# Designing a nanobody against a DUF3846 domain-containing protein

The starting design is a 124-residue nanobody that sits against strands and loops of its target, a DUF3846 domain-containing protein from unclassified Caudoviricetes. All structures here are computed models, and the outcomes are predictions drawn from them, not measurements.

Target: MTAQAKLLVVQPDGTAEVSTMNTDLATLKGIVGGFLEGLYAGDETFLLFNEEGKLKSLEPNHAADLVAADLVARNLGMKIAPWDVLAGPVIFCSVDEEGETRDVPGIALYAAAQLGLNLIEK

Starting design: QVQLVESGGGLVQAGGSLRLSCAASGRTDSIFFMGWFRQAPGKEREFVAAILLKKAKPYYADSVKGRFTISRDNAKNTVYLQMNSLKPEDTAVYYCAASLSPRFSRGGGGWDYWGQGTQVTVSS

Predicted structure:
Amino acid sequence: MTAQAKLLVVQPDGTAEVSTMNTDLATLKGIVGGFLEGLYAGDETFLLFNEEGKLKSLEPNHAADLVAADLVARNLGMKIAPWDVLAGPVIFCSVDEEGETRDVPGIALYAAAQLGLNLIEK
Amino acid sequence: QVQLVESGGGLVQAGGSLRLSCAASGRTDSIFFMGWFRQAPGKEREFVAAILLKKAKPYYADSVKGRFTISRDNAKNTVYLQMNSLKPEDTAVYYCAASLSPRFSRGGGGWDYWGQGTQVTVSS
Repeated sequence: MTAQAKLLVVQPDGTAEVSTMNTDLATLKGIVGGFLEGLYAGDETFLLFNEEGKLKSLEPNHAADLVAADLVARNLGMKIAPWDVLAGPVIFCSVDEEGETRDVPGIALYAAAQLGLNLIEK
Repeated sequence: QVQLVESGGGLVQAGGSLRLSCAASGRTDSIFFMGWFRQAPGKEREFVAAILLKKAKPYYADSVKGRFTISRDNAKNTVYLQMNSLKPEDTAVYYCAASLSPRFSRGGGGWDYWGQGTQVTVSS
């Protein structure tokens, strides 16, 4: 059976959608448009995005960058992001002890909302 | 300045098991992720597994999920790859890698240090 999780997906156009979806690798790859790269944003928050996004000239995702930068600053004390720019669609989630993608943490949803993203539930 | 040394490779029959180890030395306090890649002759290097050392959160390639388990020791400077239900297509040189940033790439970019590799051969 395919597991499901509540994920926040932020598009380069600033669209931010929260929805429950299948978390199999093919589905996640379909969302980001390629092979997945991961970013640990501290606490339980993890981001998934296209590892070749910059090389393939995917559109910059400034909304996701803003949220990710806030999370790593507060959770990891990193005031300068150790990445250039997130590109393409970005998935916010968590990861369990077995490596499965799980629900986006409330702190990530809160940070996104506080930073002005309009979270649309589907 | 991190050095990575793999061990545990060898020859095993299909269906068997092996456990790989990777010991990190040097400035290991800065490592966020350690992981494993593999390269079979004539093929491109491929991601196998990674672990976030701080939280022991694992990540796996689809081809090994359910069969391989990545873990780390309490000191967070040695990682293990338990490989069960081995298949001939798992035959490759396995490389340990370490990332000093909170991101990792399944394609191999962004990994700062690499080991010399250990051979795993799975016979029919």

Numbering is sequential along each chain and follows no antibody scheme. In the binder's CDR3 loop, P102 and F104 form backbone hydrogen bonds with target Y40 and G38, while R103 makes a salt bridge with target E37. In CDR2, K57, P58 and Y59 lie along target V95 and the acidic loop after it. Binder F33 and L52 rest against target Y40, and binder F32 meets target L76. Each design modifies the current lead, initially this sequence.

1. Suppose F104->M were present. Would the nanobody be a poorer binder in the model? Result: No, a better one. Both residues make the backbone hydrogen bond with target G38, but methionine gives up the phenylalanine's close packing there. These contacts do not explain the gain. This design becomes the current lead.

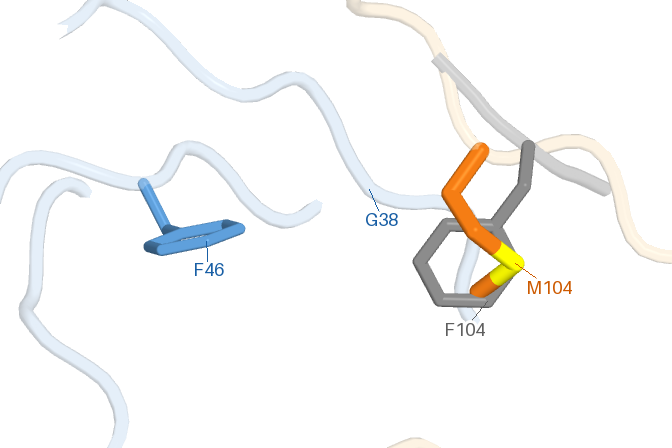
F104->M beside target G38 and F46, with the old side chain gray, the new one orange and target residues blue. In every panel, a dashed line is a polar contact in that particular model; the text follows the consensus of the predictions, so the two can differ.

2. Say we engineer F32->L into the binder. Gain, loss, or no real change in predicted binding? Result: A large loss. In the current lead, this CDR1 ring lies against target Y40, L76 and M78, whereas leucine only grazes M78. The smaller side chain probably cannot span this hydrophobic patch. F32 stays.

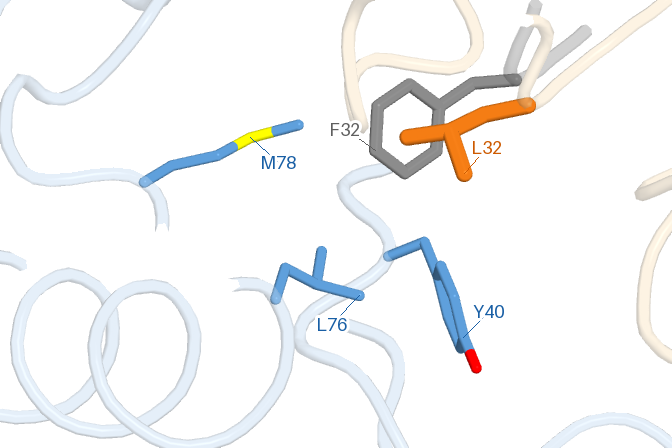
F32->L with target Y40, L76 and M78.

3. If F33->M were adopted, would it be worth keeping? Result: No, predicted binding declines sharply. In CDR1, F33 leans on target Y40, and with methionine the binder cannot be reliably placed. A flexible chain may be a poor substitute for a flat ring against that tyrosine. F33 stays.

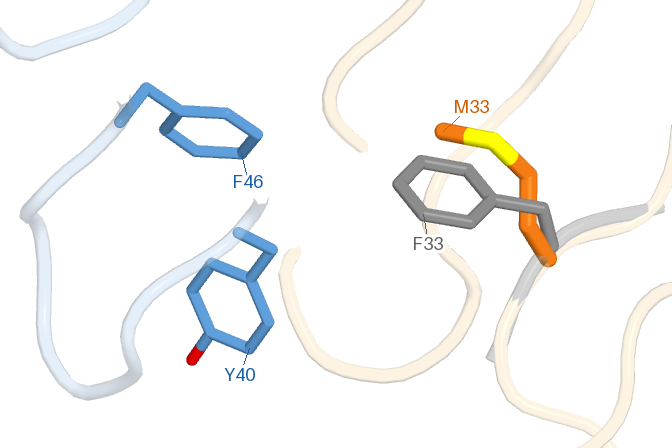
F33->M overlaid on the earlier pose, near target Y40 and F46.

4. What verdict describes the predicted binding consequence of K57->Y? Result: Decline. The CDR2 lysine forms a salt bridge with target E44 and a hydrogen bond to the backbone of target V95. Tyrosine rests against target F46 and V95 but makes neither bond, and binder Y59 loses its contact with V95. This acidic neighborhood seems to suit a positive side chain, and the replacement is dropped.

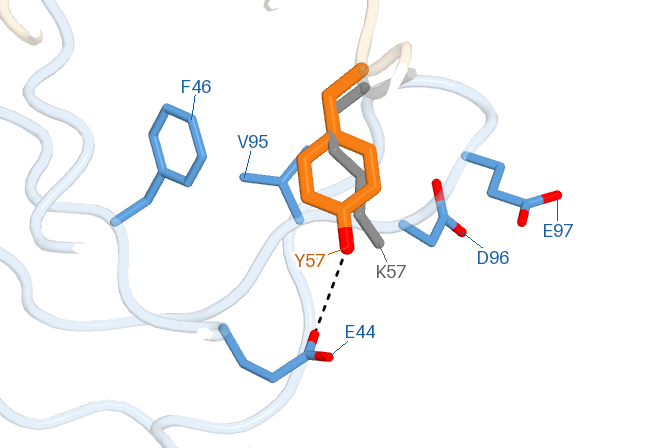
K57->Y among target E44, F46, V95, D96 and E97.

5. Would L52->W + R103->M be a gain or a loss for binding? Result: A large predicted loss. In the current lead, L52 in CDR2 touches target Y40 and F46, and R103 in CDR3 pairs with target E37. The variant yields no trustworthy model of the complex. Tryptophan may crowd the target's rings, and methionine cannot form a salt bridge, but the effects cannot be separated. Neither replacement is kept.

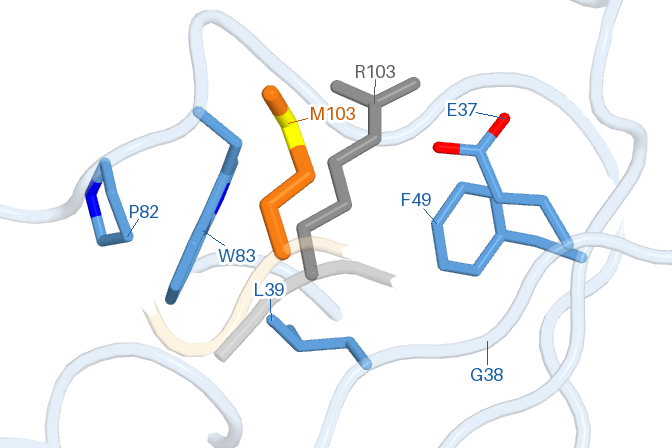
R103->M overlaid on the earlier pose, near target E37, L39 and W83.

6. Could K57->R give the binder a tighter hold on the target? Result: No, the predicted hold stays similar. Arginine preserves the salt bridge with target E44 and the hydrogen bond to target V95, and extends along D96 and E97. It appears to do much the same job as lysine here, so the current lead is unchanged.

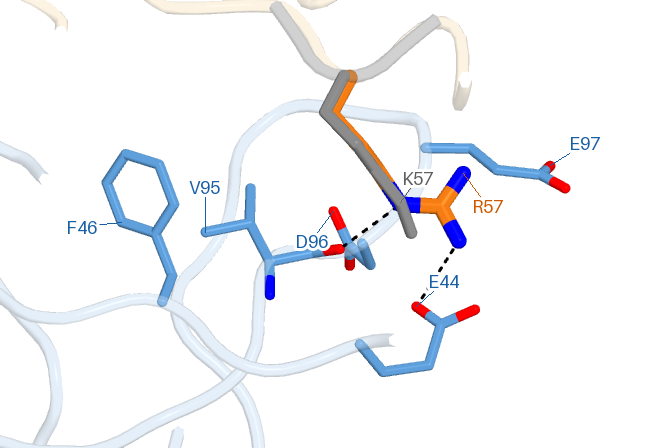
K57->R with target E44, F46, V95, D96 and E97.

7. Suppose R103->S were present. Would predicted binding be poorer? Result: Yes, poorer. Arginine lies against target E37 and pairs with its charge, while serine only brushes target E37, G38 and L39. Serine is probably too short to offer this strand anything in place of the lost contact. The replacement is dropped.

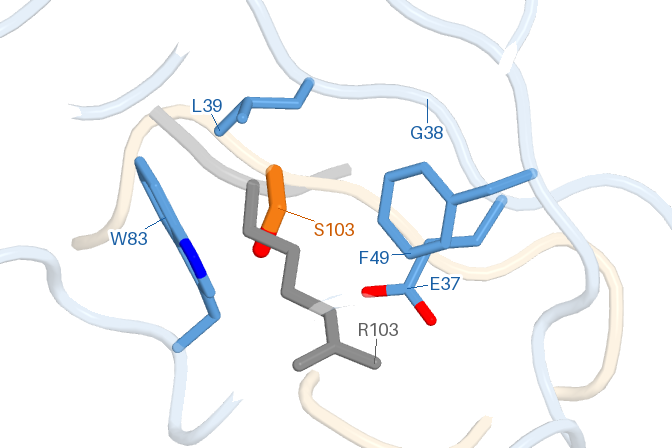
R103->S beside target E37, G38 and L39.

8. Say we introduce L52->I + P58->L. Gain, loss, or no real change? Result: A large loss in predicted binding. In the current lead's CDR2, L52 meets target Y40 and F46, and P58 fits against target E97, E98 and G99. The variant's position is too uncertain to read new contacts. Isoleucine's different branching or the loss of proline's rigidity could be responsible, and neither replacement goes forward.

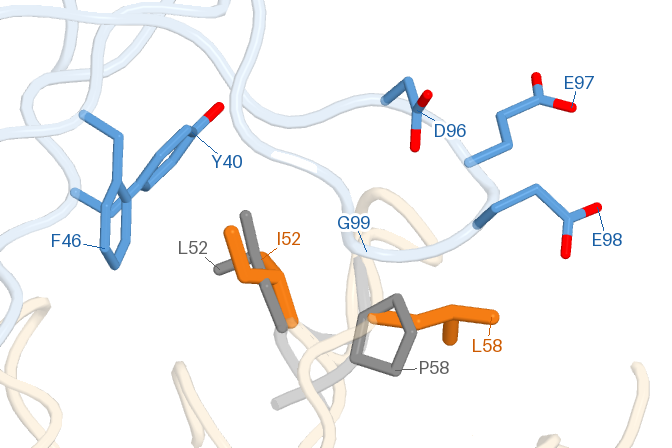
L52->I + P58->L with target Y40, F46, E97, E98 and G99.

9. If R106->N were adopted, would it be worth keeping? Result: No, predicted binding declines with it. This CDR3 arginine only skims target L36 and E51, and asparagine adds a hydrogen bond to the L36 backbone. The contacts leave the decline unexplained, a reminder that a new hydrogen bond guarantees nothing. The current lead stands.

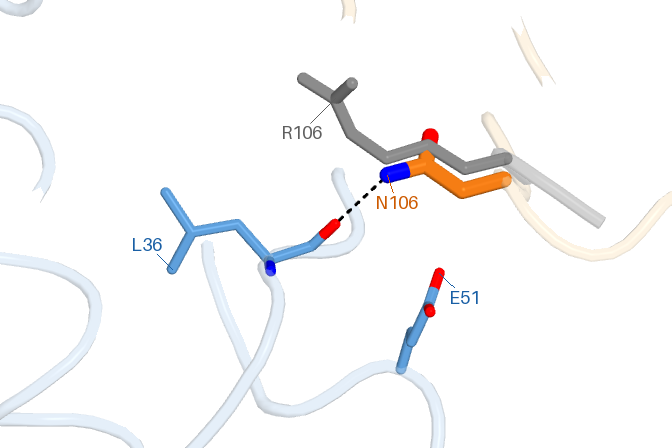
R106->N near target L36 and E51.

10. What is the predicted consequence of R106->Y? Result: Improvement. Where arginine makes only glancing contact, tyrosine settles among target L25, L36, E37 and L48, and its backbone hydrogen-bonds to that of L36. The ring probably helps by covering this leucine-rich patch. Elsewhere, binder D62 gains a hydrogen bond to the backbone of target L25 but presses close to the like-charged target D24. Binder F32 and L52 lose touch with target L76 and F46, respectively. This design becomes the current lead.

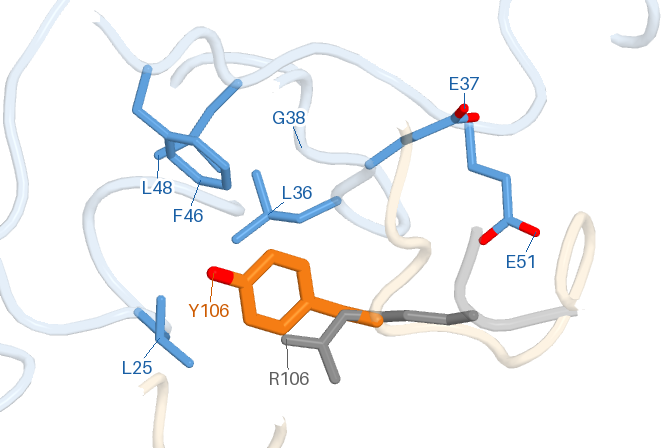
R106->Y among target L25, L36, E37 and L48.

11. Would S105->A be a gain or a loss for predicted binding? Result: Neither one. The CDR3 serine hydrogen-bonds to target E51, whereas alanine nestles against target E37 and E51. The hydroxyl seems dispensable when another small side chain takes its place. The current lead keeps S105.

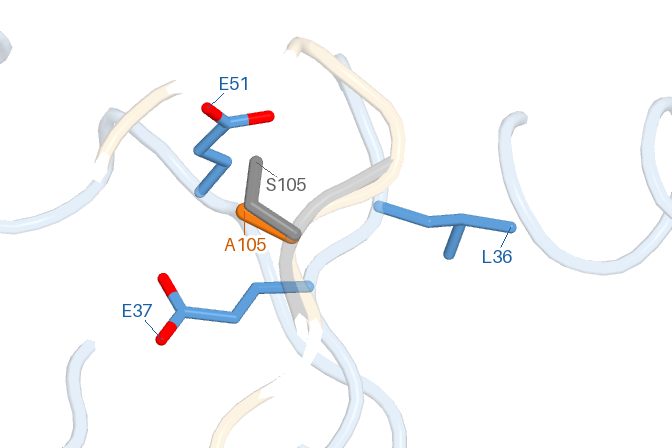
S105->A beside target L36, E37 and E51.

12. Could K57->R tighten the hold of the current lead, which now carries Y106? Result: Yes, a tighter hold is predicted. Arginine retains lysine's links to target E44, V95 and D96 and also reaches E97, while binder Y60 comes against target G99. The same replacement is neutral in design 6, so its value apparently depends on the rest of the interface. R57 is carried forward.

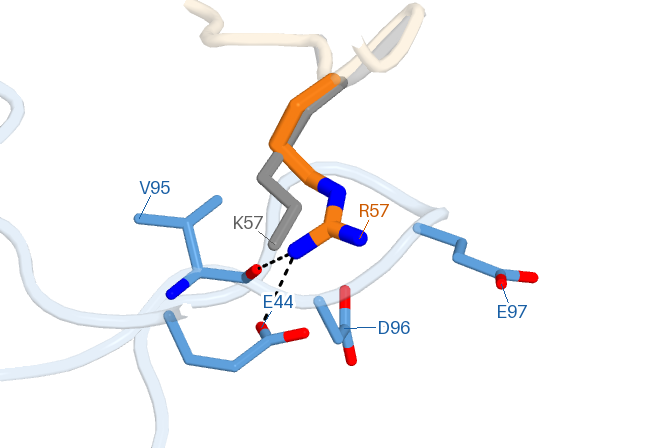
K57->R with target E44, V95, D96 and E97.

13. Suppose R103->L + G107->S were present. Would the model show a poorer binder? Result: No, a better one. At CDR3 position 103, the salt bridge with target E37 and contact with target W83 give way to hydrophobic contact with target L39. Binder G107 hydrogen-bonds to target E51 through its backbone, and serine also bonds to E51 while adding contact with target F35. Neither replacement can be credited alone, and both join the current lead.

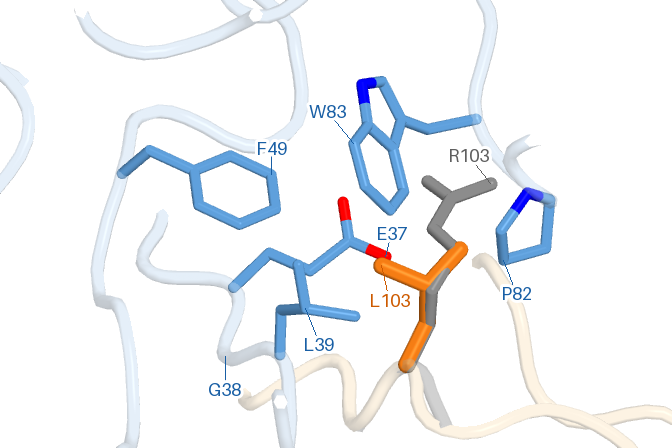
R103->L near target E37, L39 and W83.

14. Say we engineer Y59->L into the binder. Gain, loss, or no real change? Result: A predicted loss. The CDR2 tyrosine spans target F46 and V95, but leucine reaches only V95. Binder F32 and F33 pick up contacts with target Y40 and F46, respectively, and binder S107 adds a backbone hydrogen bond to target E51. These apparently fail to make up for the missing ring, and Y59 stays.

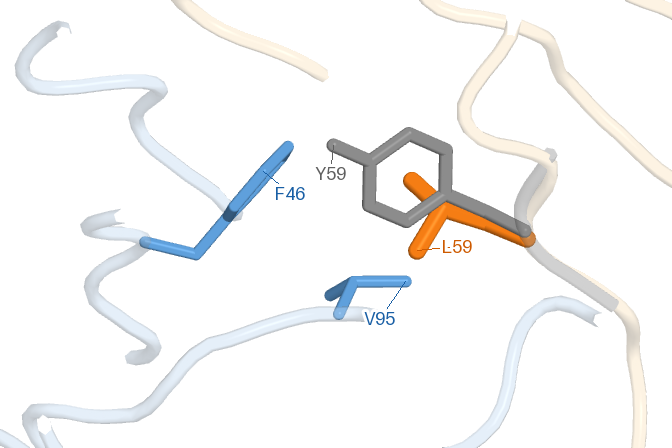
Y59->L beside target F46 and V95.

15. If S105->M were adopted, would it be worth keeping? Result: No, predicted binding falls steeply. Serine hydrogen-bonds to target E51, and the methionine variant finds no dependable placement. Since alanine is tolerated here, excess bulk is a likelier cause than the missing hydroxyl. S105 stays.

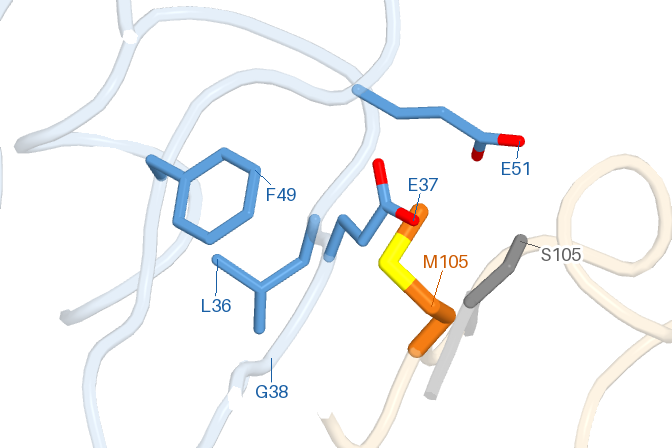
S105->M overlaid on the earlier pose, near target E37, F49 and E51.

16. How would you briefly describe the predicted consequence of Y59->D? Result: Steep decline. The tyrosine covers target F46 and V95, and with aspartate the binding arrangement is uncertain. A short, charged side chain probably suits this hydrophobic surface even less than leucine does. The current lead is unchanged.

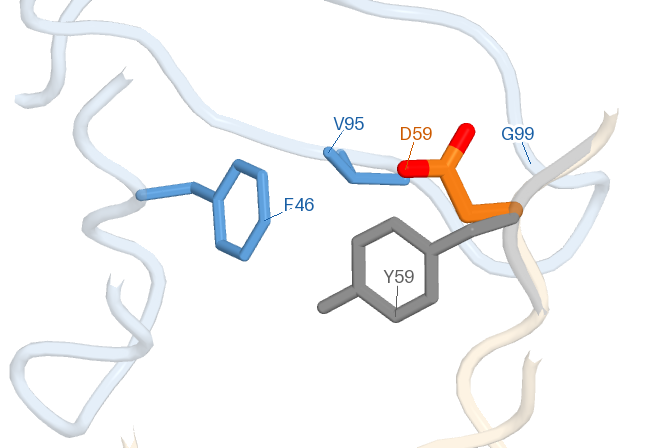
Y59->D overlaid on the earlier pose, near target F46, V95 and G99.

17. Would S107->P be a gain or a loss for binding? Result: A large predicted loss. Serine touches target F35 and hydrogen-bonds to target E51, while the proline variant gives no reliable complex. Proline lacks both a hydroxyl and a backbone NH, so it may forfeit the bond to E51 that serine and glycine each make, or it may distort CDR3. S107 stays.

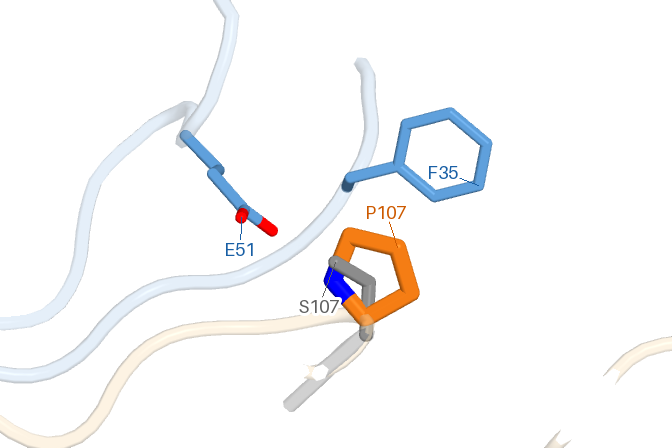
S107->P overlaid on the earlier pose, near target F35 and E51.

The best overall is design 13, which carries K57->R + R103->L + F104->M + R106->Y + G107->S. It is predicted to bind far better than the starting design, and its interface is modelled with confidence.

Final design: QVQLVESGGGLVQAGGSLRLSCAASGRTDSIFFMGWFRQAPGKEREFVAAILLKKARPYYADSVKGRFTISRDNAKNTVYLQMNSLKPEDTAVYYCAASLSPLMSYSGGGWDYWGQGTQVTVSS

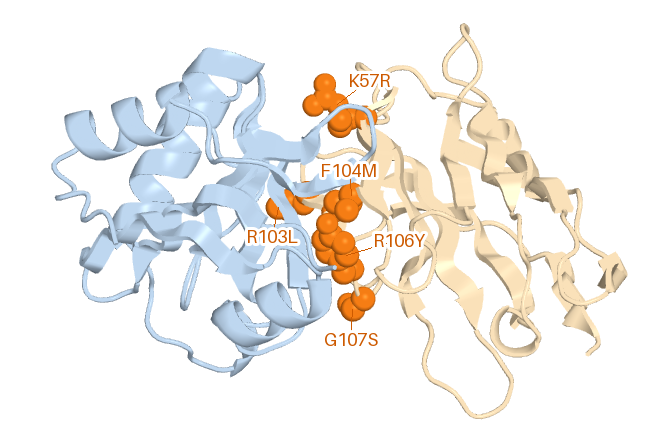
The final complex, with the target pale blue, the binder pale orange and side chains that differ from the start as orange spheres.

The predictions favor a binder whose CDR3 backbone, at positions 102, 104 and 106, pairs with target Y40, G38 and L36. Along that stretch, binder P102 and Y106 cover hydrophobic patches, and methionine does better than phenylalanine at 104. Position 105 needs a small side chain. Leucine at 103 and serine at 107 are favored together, even without the salt bridge to target E37.

Outside CDR3, the models prefer a long, positive side chain at binder position 57, ideally arginine once Y106 is present, with P58 beside the target's acidic loop. They also favor keeping the rings of binder F32, F33 and Y59, although F32 is not among the final design's main contacts. Binder L52 remains against target Y40, and framework residues D62 and K65 engage target L25 and E100, respectively. The replacements to avoid are those that remove these rings or put tyrosine at 57, serine at 103, bulk at 105, asparagine at 106 or proline at 107. Changes at binder positions 52 and 58 also look risky, though they are tested only in combination.